A binder for this site has to solve a mixed chemical problem. The target, a DUF5348 domain-containing protein from Thermanaerothrix, presents strands and loops in which tryptophans and aliphatic side chains lie among charges of both signs. An antibody must cover the greasy patches without leaving those charges, or the exposed backbone, short of partners.

The target sequence is: MGHRVEVILRTQGGRQLPWMVVHQGRVLPITEWGRAWVDWDGEHYLVRLEGQICELWHNTAETVWYLRDVAGSTHPA

The starting antibody Fv is: VH: EVQLQQSGPELVQPGASVKISCKTSGYTFTKRYIHWVKQSHGKSLEWIGGINPYYGYTSYKQSFKDKATLTVDKSSSTAYMELNSLTSEDSAVYYCATSNLGYWGQGTLVTVSA VL: DILLTQSPAILSVSPGERVSFSCRASQSVFEVLHWFQQRINGSPRLLIEYPSKLLSGIPSRFSGSGSGTDFTLTINSVESEDIADYYCQQDFYYPITFGSGTKLEIK

A model of the two together, with the target as the first chain:
């Protein structure tokens, strides 16, 4: 489904937002922030990372972040 | 199969309110956002807002914040949209749809008579 | 708000012809653009997510491409059942917005 990652948060406007993603020892800056939403399974963010649009998901029950490539990952075409 | 069944057409007077229902089946109601979309005759589709059925959180297009109110009833797997202070500009077909806009209701025609 | 402009407003083609629909965004939406079909008296139907990912059950004559601000939907060989309005839609930014639409007519 997606890769477990660590996320560095930054406070903006009184709430914490994802700022950088740590995956396999690499610290990757988020360069664009799209829409965000809260669903039954946690917080979801569309972000641009390494030139690609990804979904960043904070599973609040597990307290774990996941990263997936929306262009290639979850919808059969 | 996923289905969204909307309430029937409404003919209403200016200044009134209307509440449109969207009854869902074929999936776990709380696991998908419900979005609402307006389509005026001969015009494009316009997103009104969306609601998270699990928490009840809403987001609205700014132009609809004072016009539309989105709610859900988890026990009946039904989403609702109330439109208030109706004018002729509110005459349109209104759709509900799941997250990703992959499944849509059949639409509800609202006609505001002069 | 992101404005999506579709051109032309009406496409008239003969059966079997290749047709292309244009969608231009007022600012980059990257790859977060999708295409819908709406037949007369019908609800919108999602055809393509992200510029090129065809949904299950959609005929392979449909394809999409583009990135940033310029996007194209193509029907390789138009069939009569393809008579419909076609809309692009972005949801990288709120509010979610739809394009102005292109009507496909068959001569």
């Amino acid at each position: 489904m997606g890769h477990r990652v660590e996320v560095i948060l930054r406070t903006q406007g009184g709430r914490q937002l994802p700022w950088m993603v740590v995956h396999q020892g690499r610290v990757l800056p988020i360069t664009e922030w799209g829409r965000a939403w809260v669903d039954w399974d946690g917080e979801h963010y569309l972000v641009r990372l390494e030139g690609q649009i990804c979904e960043l998901w904070h599973n609040t029950a597990e307290t774990v972040w996941y990263l997936r490539d929306v262009a290639g990952s979850t919808h059969p075409a | 199969e996923v289905q969204l069944q909307q309430s029937g057409p409404e003919l209403v007077q200016p200044g009134a309110s209307v509440k449109i229902s969207c009854k869902t089946s074929g999936y776990t109601f709380t696991k998908r956002y419900i979005h609402w979309v307006k389509q005026s005759h001969g015009k494009s589709l316009e997103w009104i807002g969306g609601i998270n059925p699990y928490y009840g959180y809403t987001s609205y297009k700014q132009s609809f914040k004072d016009k539309a109110t989105l709610t859900v009833d988890k026990s009946s797997s039904t989403a609702y949209m109330e439109l208030n202070s109706l004018t002729s500009e509110d005459s349109a077909v209104y759709y509900c749809a799941t997250s990703n806009l992959g499944y849509w209701g059949q639409g509800t025609l609202v006609t505001v008579s002069a | 708000d992101i404005l999506l402009t579709q051109s032309p407003a009406i496409l008239s083609v003969s059966p079997g012809e290749r047709v292309s629909f244009s969608c231009r965004a007022s600012q980059s939406v990257f790859e977060v653009l999708h295409w819908f079909q709406q037949r007369i008296n019908g609800s919108p139907r999602l055809l393509i997510e992200y510029p090129s990912k065809l949904l299950s059950g959609i005929p392979s004559r449909f394809s999409g491409s583009g990135s940033g601000t310029d996007f194209t939907l193509t029907i390789n060989s138009v069939e009569s059942e393809d008579i419909a309005d076609y809309y692009c839609q972005q949801d990288f930014y709120y509010p979610i917005t739809f394009g102005s639409g292109t009507k496909l007519e068959i001569k």

Heavy-chain residues are marked H:, light-chain residues L:, and target residues have no prefix; numbering is sequential along each chain. All structures and effects on binding described here are computed, not measured. The starting Fv serves as the first working design, with its heavy chain against W37 through W40 and its light chain against E32 through R35, L46, R48, I53 and V70.

The first candidate combines H:Y33→F and L:Y50→D. The predicted change in binding is a large decrease. In the working design, H:Y33 lies against W37, V38 and D39 and hydrogen-bonds to the V38 backbone, while L:Y50 rests on V70. Phenylalanine lacks the hydroxyl, and aspartate puts a charge beside a nonpolar residue. Either could be costly, but the candidate has no reliable pose to examine.

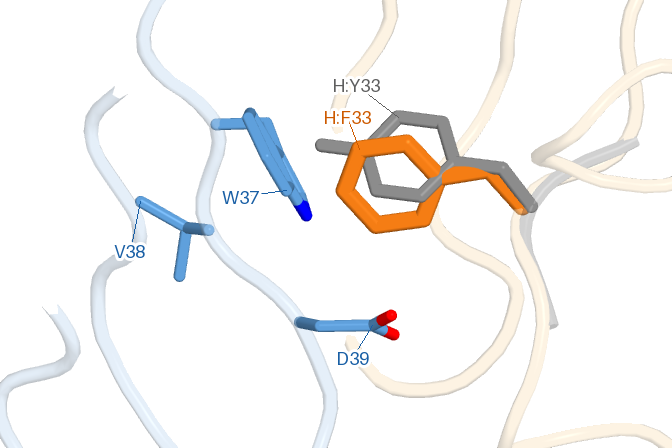
H:Y33→F is laid onto the earlier pose beside W37, V38 and D39, with the old side chain gray, the new one orange and target residues blue. Each close-up shows one of several predicted models, with close polar atoms joined by dashes; the text follows the consensus of the predictions, so the two can differ.

Swapped into the working design, H:Y33→D and L:Y94→F sharply impair predicted binding. The aspartate gives up the tyrosine's packing and backbone hydrogen bond and sits close to D39, another negative charge. L:F94 still leans on R35, as the tyrosine does. Repulsion at H:33 is therefore the likelier cause, although the swaps are not tested apart.

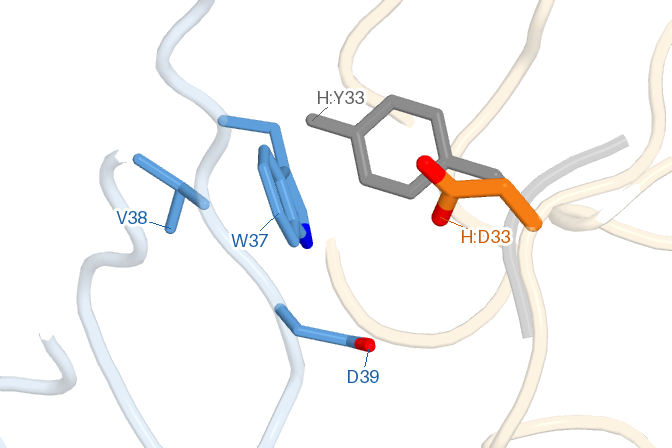
H:Y33→D is shown with W37, V38 and D39.

What is modeled next is H:Y54→S with L:F92→L, and the pair appears to weaken binding greatly. H:Y54 packs against W40. L:F92 spans E32, W33, G34, L46 and I53, and its backbone hydrogen-bonds to that of R35. Both replacements remove a ring, so lost surface is a plausible explanation, though the new pose is too uncertain to confirm it.

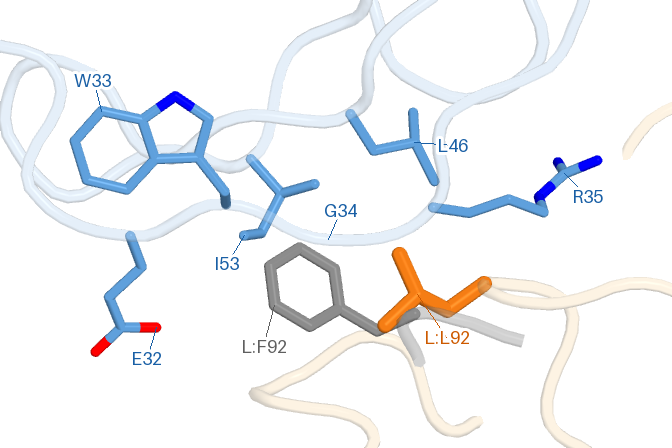
L:F92→L is shown with E32, W33, G34, R35, L46 and I53.

For H:K31→R, H:Y33→R and H:Y57→V together, the predicted change in binding is an increase. H:R31 keeps the lysine's contact with W40. H:R33 packs on W37 and D39, though without the tyrosine's hold on V38, and H:V57 has no steady contact where its predecessor touches V38. Nearby, H:N52 now meets D39 and H:Y55 reaches W40. A positive side chain beside D39 makes chemical sense, but no salt bridge is seen and the credit belongs to the group. This candidate becomes the working design.

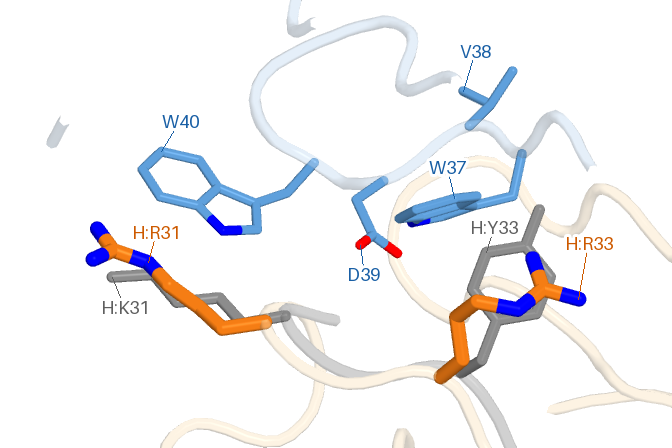
H:Y33→R and H:K31→R are shown with W37, V38, D39 and W40.

Introduced on its own, H:Y54→R boosts predicted binding. The arginine packs on W40 as the tyrosine does and adds a hydrogen bond to the W40 backbone. Its long stem and hydrogen-bonding tip can do both jobs at once, which probably explains the gain. The neighbors adjust too: H:N52 bonds to the D39 backbone, and H:V57 settles on V38 as H:Y55 leaves it. The swap is carried forward.

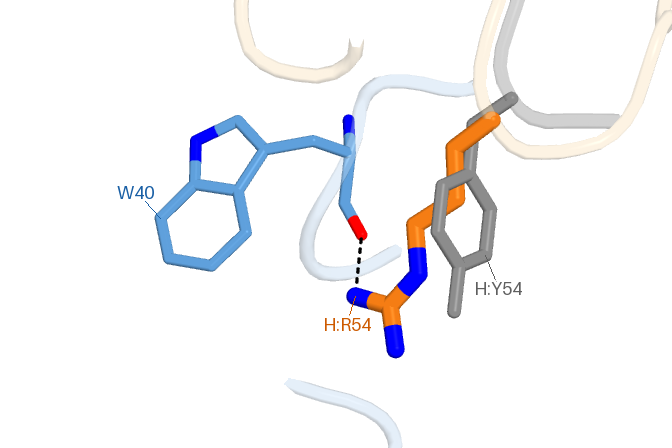
H:Y54→R is shown with W40.

The next candidate carries H:V57→T, H:N100→K and L:F92→W, and it appears to bind far more weakly in the model. Threonine brings a hydroxyl to the nonpolar contact with V38, lysine adds charge at a position with no steady contact, and tryptophan enlarges the ring over W33, G34, L46 and I53. With no dependable pose, the loss cannot be assigned to any one of them.

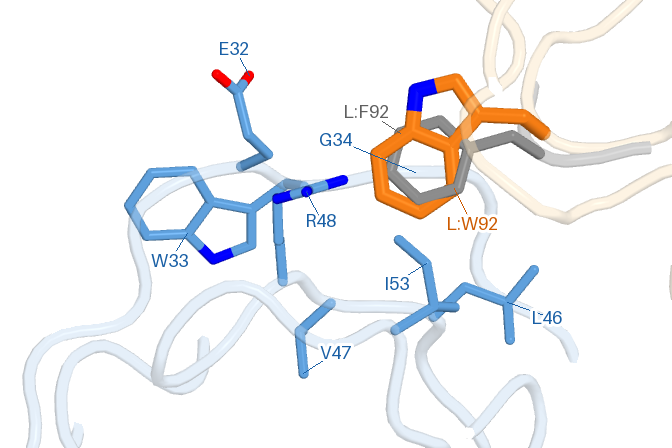
L:F92→W is shown with E32, W33, G34, L46, V47, R48 and I53.

For H:R31→P, L:F30→L and L:D91→T, the computed effect on binding is a steep drop. The working design has H:R31 on W40, L:F30 across E32, R48 and I53, and L:D91 salt-bridged to R35. Threonine cannot replace that charge pairing, leucine offers less flat surface, and proline constrains its loop. All are possible causes, since the model cannot place this candidate with confidence.

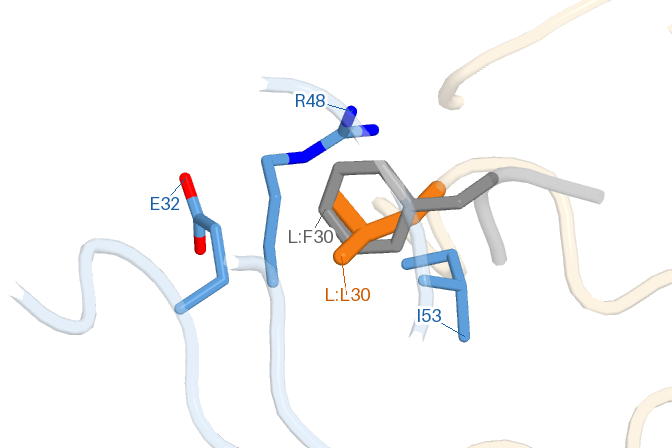
L:F30→L is shown with E32, R48 and I53.

Placed in the working design, L:F30→Y and L:Y93→K reduce predicted binding. L:Y30 retains the contacts with E32, R48 and I53. Whereas L:Y93 only grazes W33, G34 and R35, the lysine packs on G34 and forms a salt bridge with E32. Meanwhile L:F92 loses L46. That lost packing may matter, but the otherwise favorable contacts do not readily explain the decline.

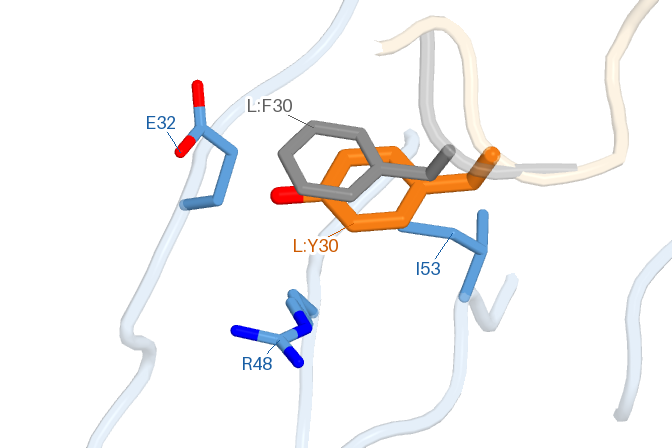
L:F30→Y is shown with E32, R48 and I53.

Modeled here are H:R54→E, L:F30→S and L:Y94→E, which appear to impair binding severely. H:E54 still touches W40 but loses the backbone hydrogen bond, as expected of a side chain that normally has no hydrogen to donate. L:S30 trades packing on E32 and R48 for hydrogen bonds and keeps I53. L:E94 stays on R35 but lacks the W37 contact that L:Y94 now makes. The pose shifts, bringing L:V32 onto L46 and taking L:Y50 off A71. The new polar contacts seem insufficient to repay these losses.

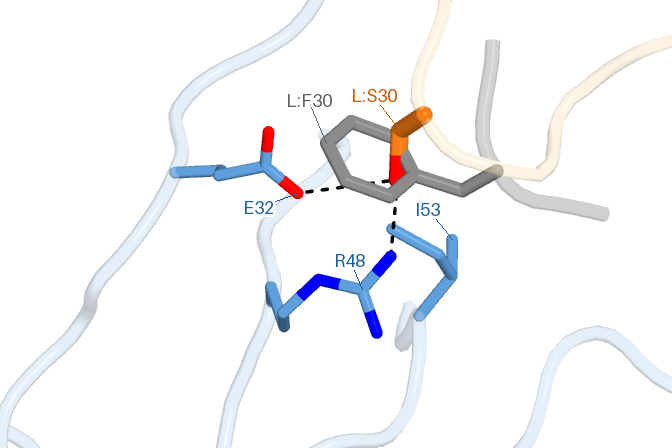
L:F30→S is shown with E32, R48 and I53.

The predicted result of L:E31→L, L:V32→I and L:Y50→F is a large decrease in binding. L:E31 only brushes I53 and A71, and the leucine finds no lasting partner. L:I32 keeps I53 and reaches V70, while L:F50 keeps V70 but loses A71. These modest changes do not account for so large a fall, although they show that extra hydrophobicity is no guarantee of improvement.

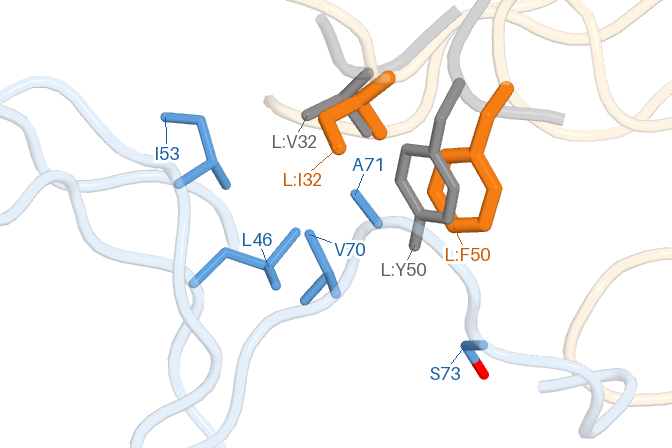
L:Y50→F and L:V32→I are shown with L46, I53, V70, A71 and S73.

Swapped in together, H:R31→K, H:R33→D and L:F92→N greatly weaken predicted binding. The lysine restores the starting residue beside W40. The aspartate replaces an arginine that packs on W37 and D39 and by now also bonds to the V38 backbone, while the asparagine removes the ring from L46 and I53. No trustworthy pose emerges, but repulsion from D39 and lost nonpolar packing are both reasonable suspects.

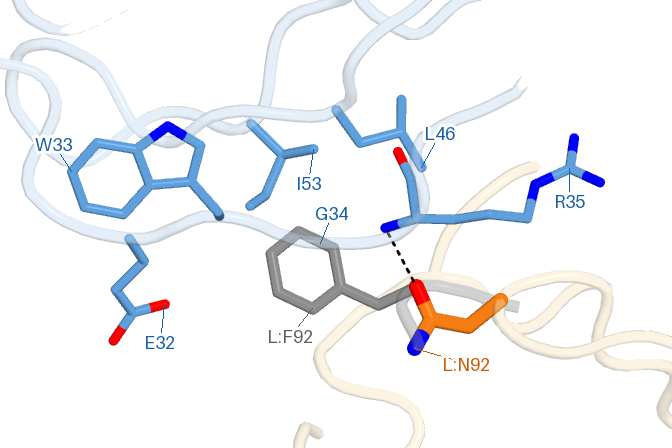
L:F92→N is shown with E32, W33, G34, R35, L46 and I53.

What is modeled in this case is H:Y55→W with L:V32→T, and binding appears to fall steeply. H:Y55 packs on W40 and L:V32 on I53. The larger ring may not fit, or the threonine hydroxyl may be poorly suited to an isoleucine neighbor. The uncertain pose leaves both ideas open.

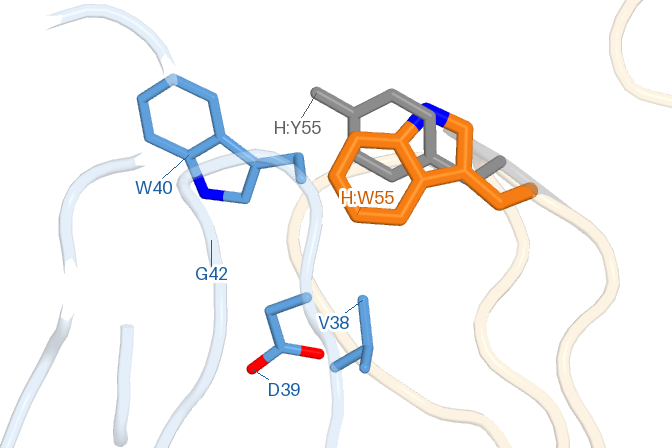
H:Y55→W is shown with V38, D39, W40 and G42.

For H:R31→E, L:F30→H and L:Y50→D, the predicted change in binding is strongly downward. These swaps reverse the charge beside W40, put a smaller, more polar ring against E32, R48 and I53, and substitute a carboxylate for the ring on V70 and A71. The model settles on no firm pose. Both candidates with L:D50 fare this way, though each carries other swaps.

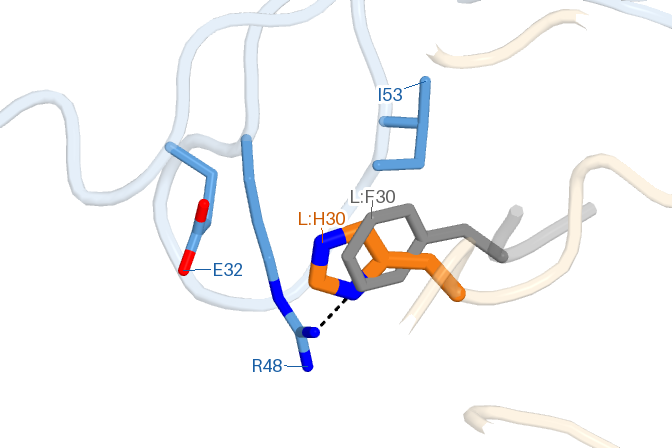
L:F30→H is shown with E32, R48 and I53.

Made alone in the working design, L:Y94→V sharply lowers predicted binding. The tyrosine lies against R35 and W37, where an aromatic face suits both the guanidinium group and the indole. Short, branched valine probably cannot span them. Its pose is unreliable, so the mechanism is an inference, but the loss belongs to this one swap.

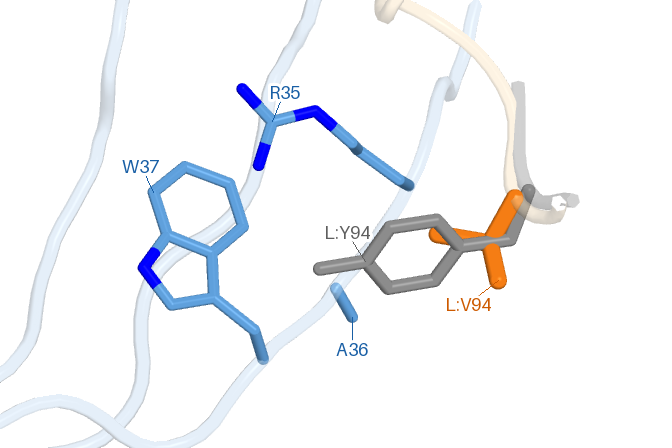
L:Y94→V is laid onto the earlier pose beside R35, A36 and W37.

The model next takes H:Y55→G, L:V32→G and L:D91→H, which appear to cut binding drastically. The glycines remove the side chains that touch W40 and I53 and may loosen their loops. Histidine withdraws the negative charge that pairs with R35. Any of these could explain why no convincing pose is found.

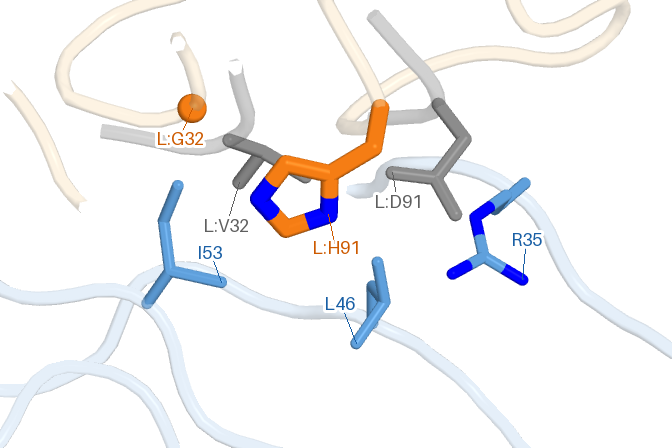
L:D91→H and L:V32→G are shown with R35, L46 and I53.

The computed change in binding for L:F30→E with L:Y50→M is a large decrease. L:E30 retains the ring's packing partners and gains a salt bridge with R48, but it also lies near the like charge of E32. L:M50 leaves V70 and A71 for I53. As the pose shifts, H:R31 loses W40, H:R33 loses W37, and H:N52 gives up its V38 backbone bond while gaining a bond to D39. A neutral ring may suit L:30 because it can cover opposite charges without repelling either.

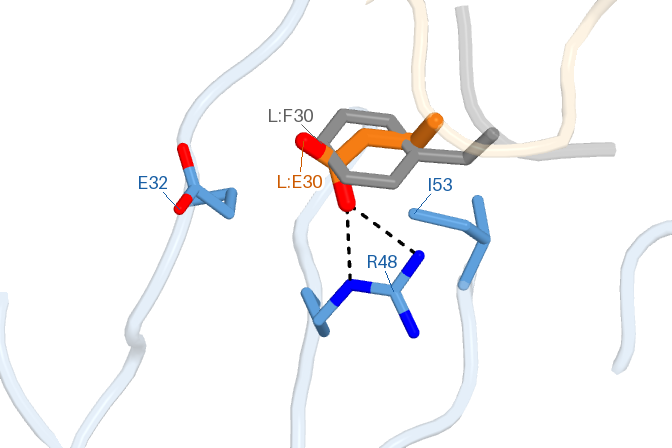
L:F30→E is shown with E32, R48 and I53.

Swapped into the working design, L:F92→W and L:Y93→K enhance predicted binding. The tryptophan keeps W33, G34, L46, I53 and the backbone bond with R35, and extends to E32 and V47. L:K93 packs on G34, which the tyrosine barely reaches, and this time forms no salt bridge. Broader coverage by the indole is a plausible source of the gain, but neither swap is isolated. Each has appeared in a poorer candidate, so their value seems to depend on the accompanying changes. Both are kept.

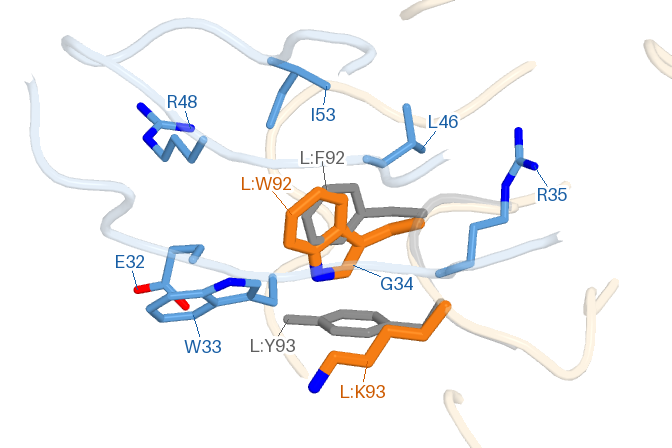
L:F92→W and L:Y93→K are shown with E32, W33, G34, R35, L46, R48 and I53.

This candidate is the best overall, with a confidently modeled interface and far better predicted binding than the start. It carries H:K31→R, H:Y33→R, H:Y54→R, H:Y57→V, L:F92→W and L:Y93→K.

Its sequence is: VH: EVQLQQSGPELVQPGASVKISCKTSGYTFTRRRIHWVKQSHGKSLEWIGGINPRYGVTSYKQSFKDKATLTVDKSSSTAYMELNSLTSEDSAVYYCATSNLGYWGQGTLVTVSA VL: DILLTQSPAILSVSPGERVSFSCRASQSVFEVLHWFQQRINGSPRLLIEYPSKLLSGIPSRFSGSGSGTDFTLTINSVESEDIADYYCQQDWKYPITFGSGTKLEIK

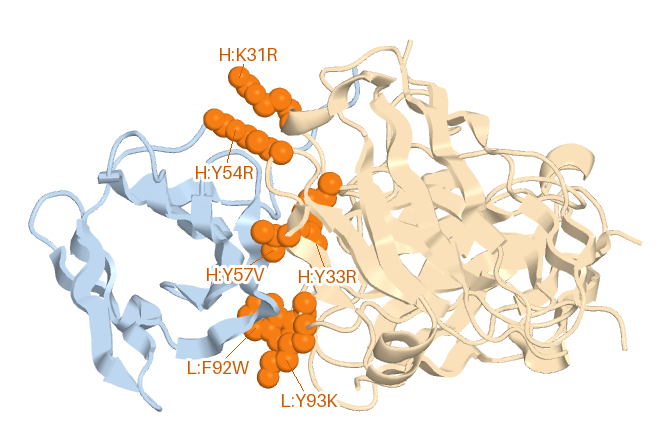
The final complex shows the target in pale blue, the binder in pale orange and the side chains that differ from the start as orange spheres.

Along W37 to W40, the predictions favor side chains that both pack and hydrogen-bond to the target backbone. Arginine at H:54 has the clearest support, from a single swap. H:R33 and H:N52 engage V38 and D39, H:R31 and H:Y55 flank W40, and H:V57 supplies a small nonpolar contact with V38.

On the light chain, the predictions favor a large aromatic at L:92 over L46 and I53, best seen as tryptophan paired with L:K93. They also favor keeping aspartate at L:91 for R35, tyrosine at L:94 against R35 and W37, phenylalanine at L:30 across E32, R48 and I53, valine at L:32 on I53, and tyrosine at L:50 on V70 and A71. Except at L:94, these preferences rest on combined swaps and are less certain.

The predictions disfavor acidic residues facing D39, W40 or E32, shrinking the light chain's contact rings, and removing the counter-charge to R35. In these models, a new salt bridge does not rescue a candidate that loses packing elsewhere.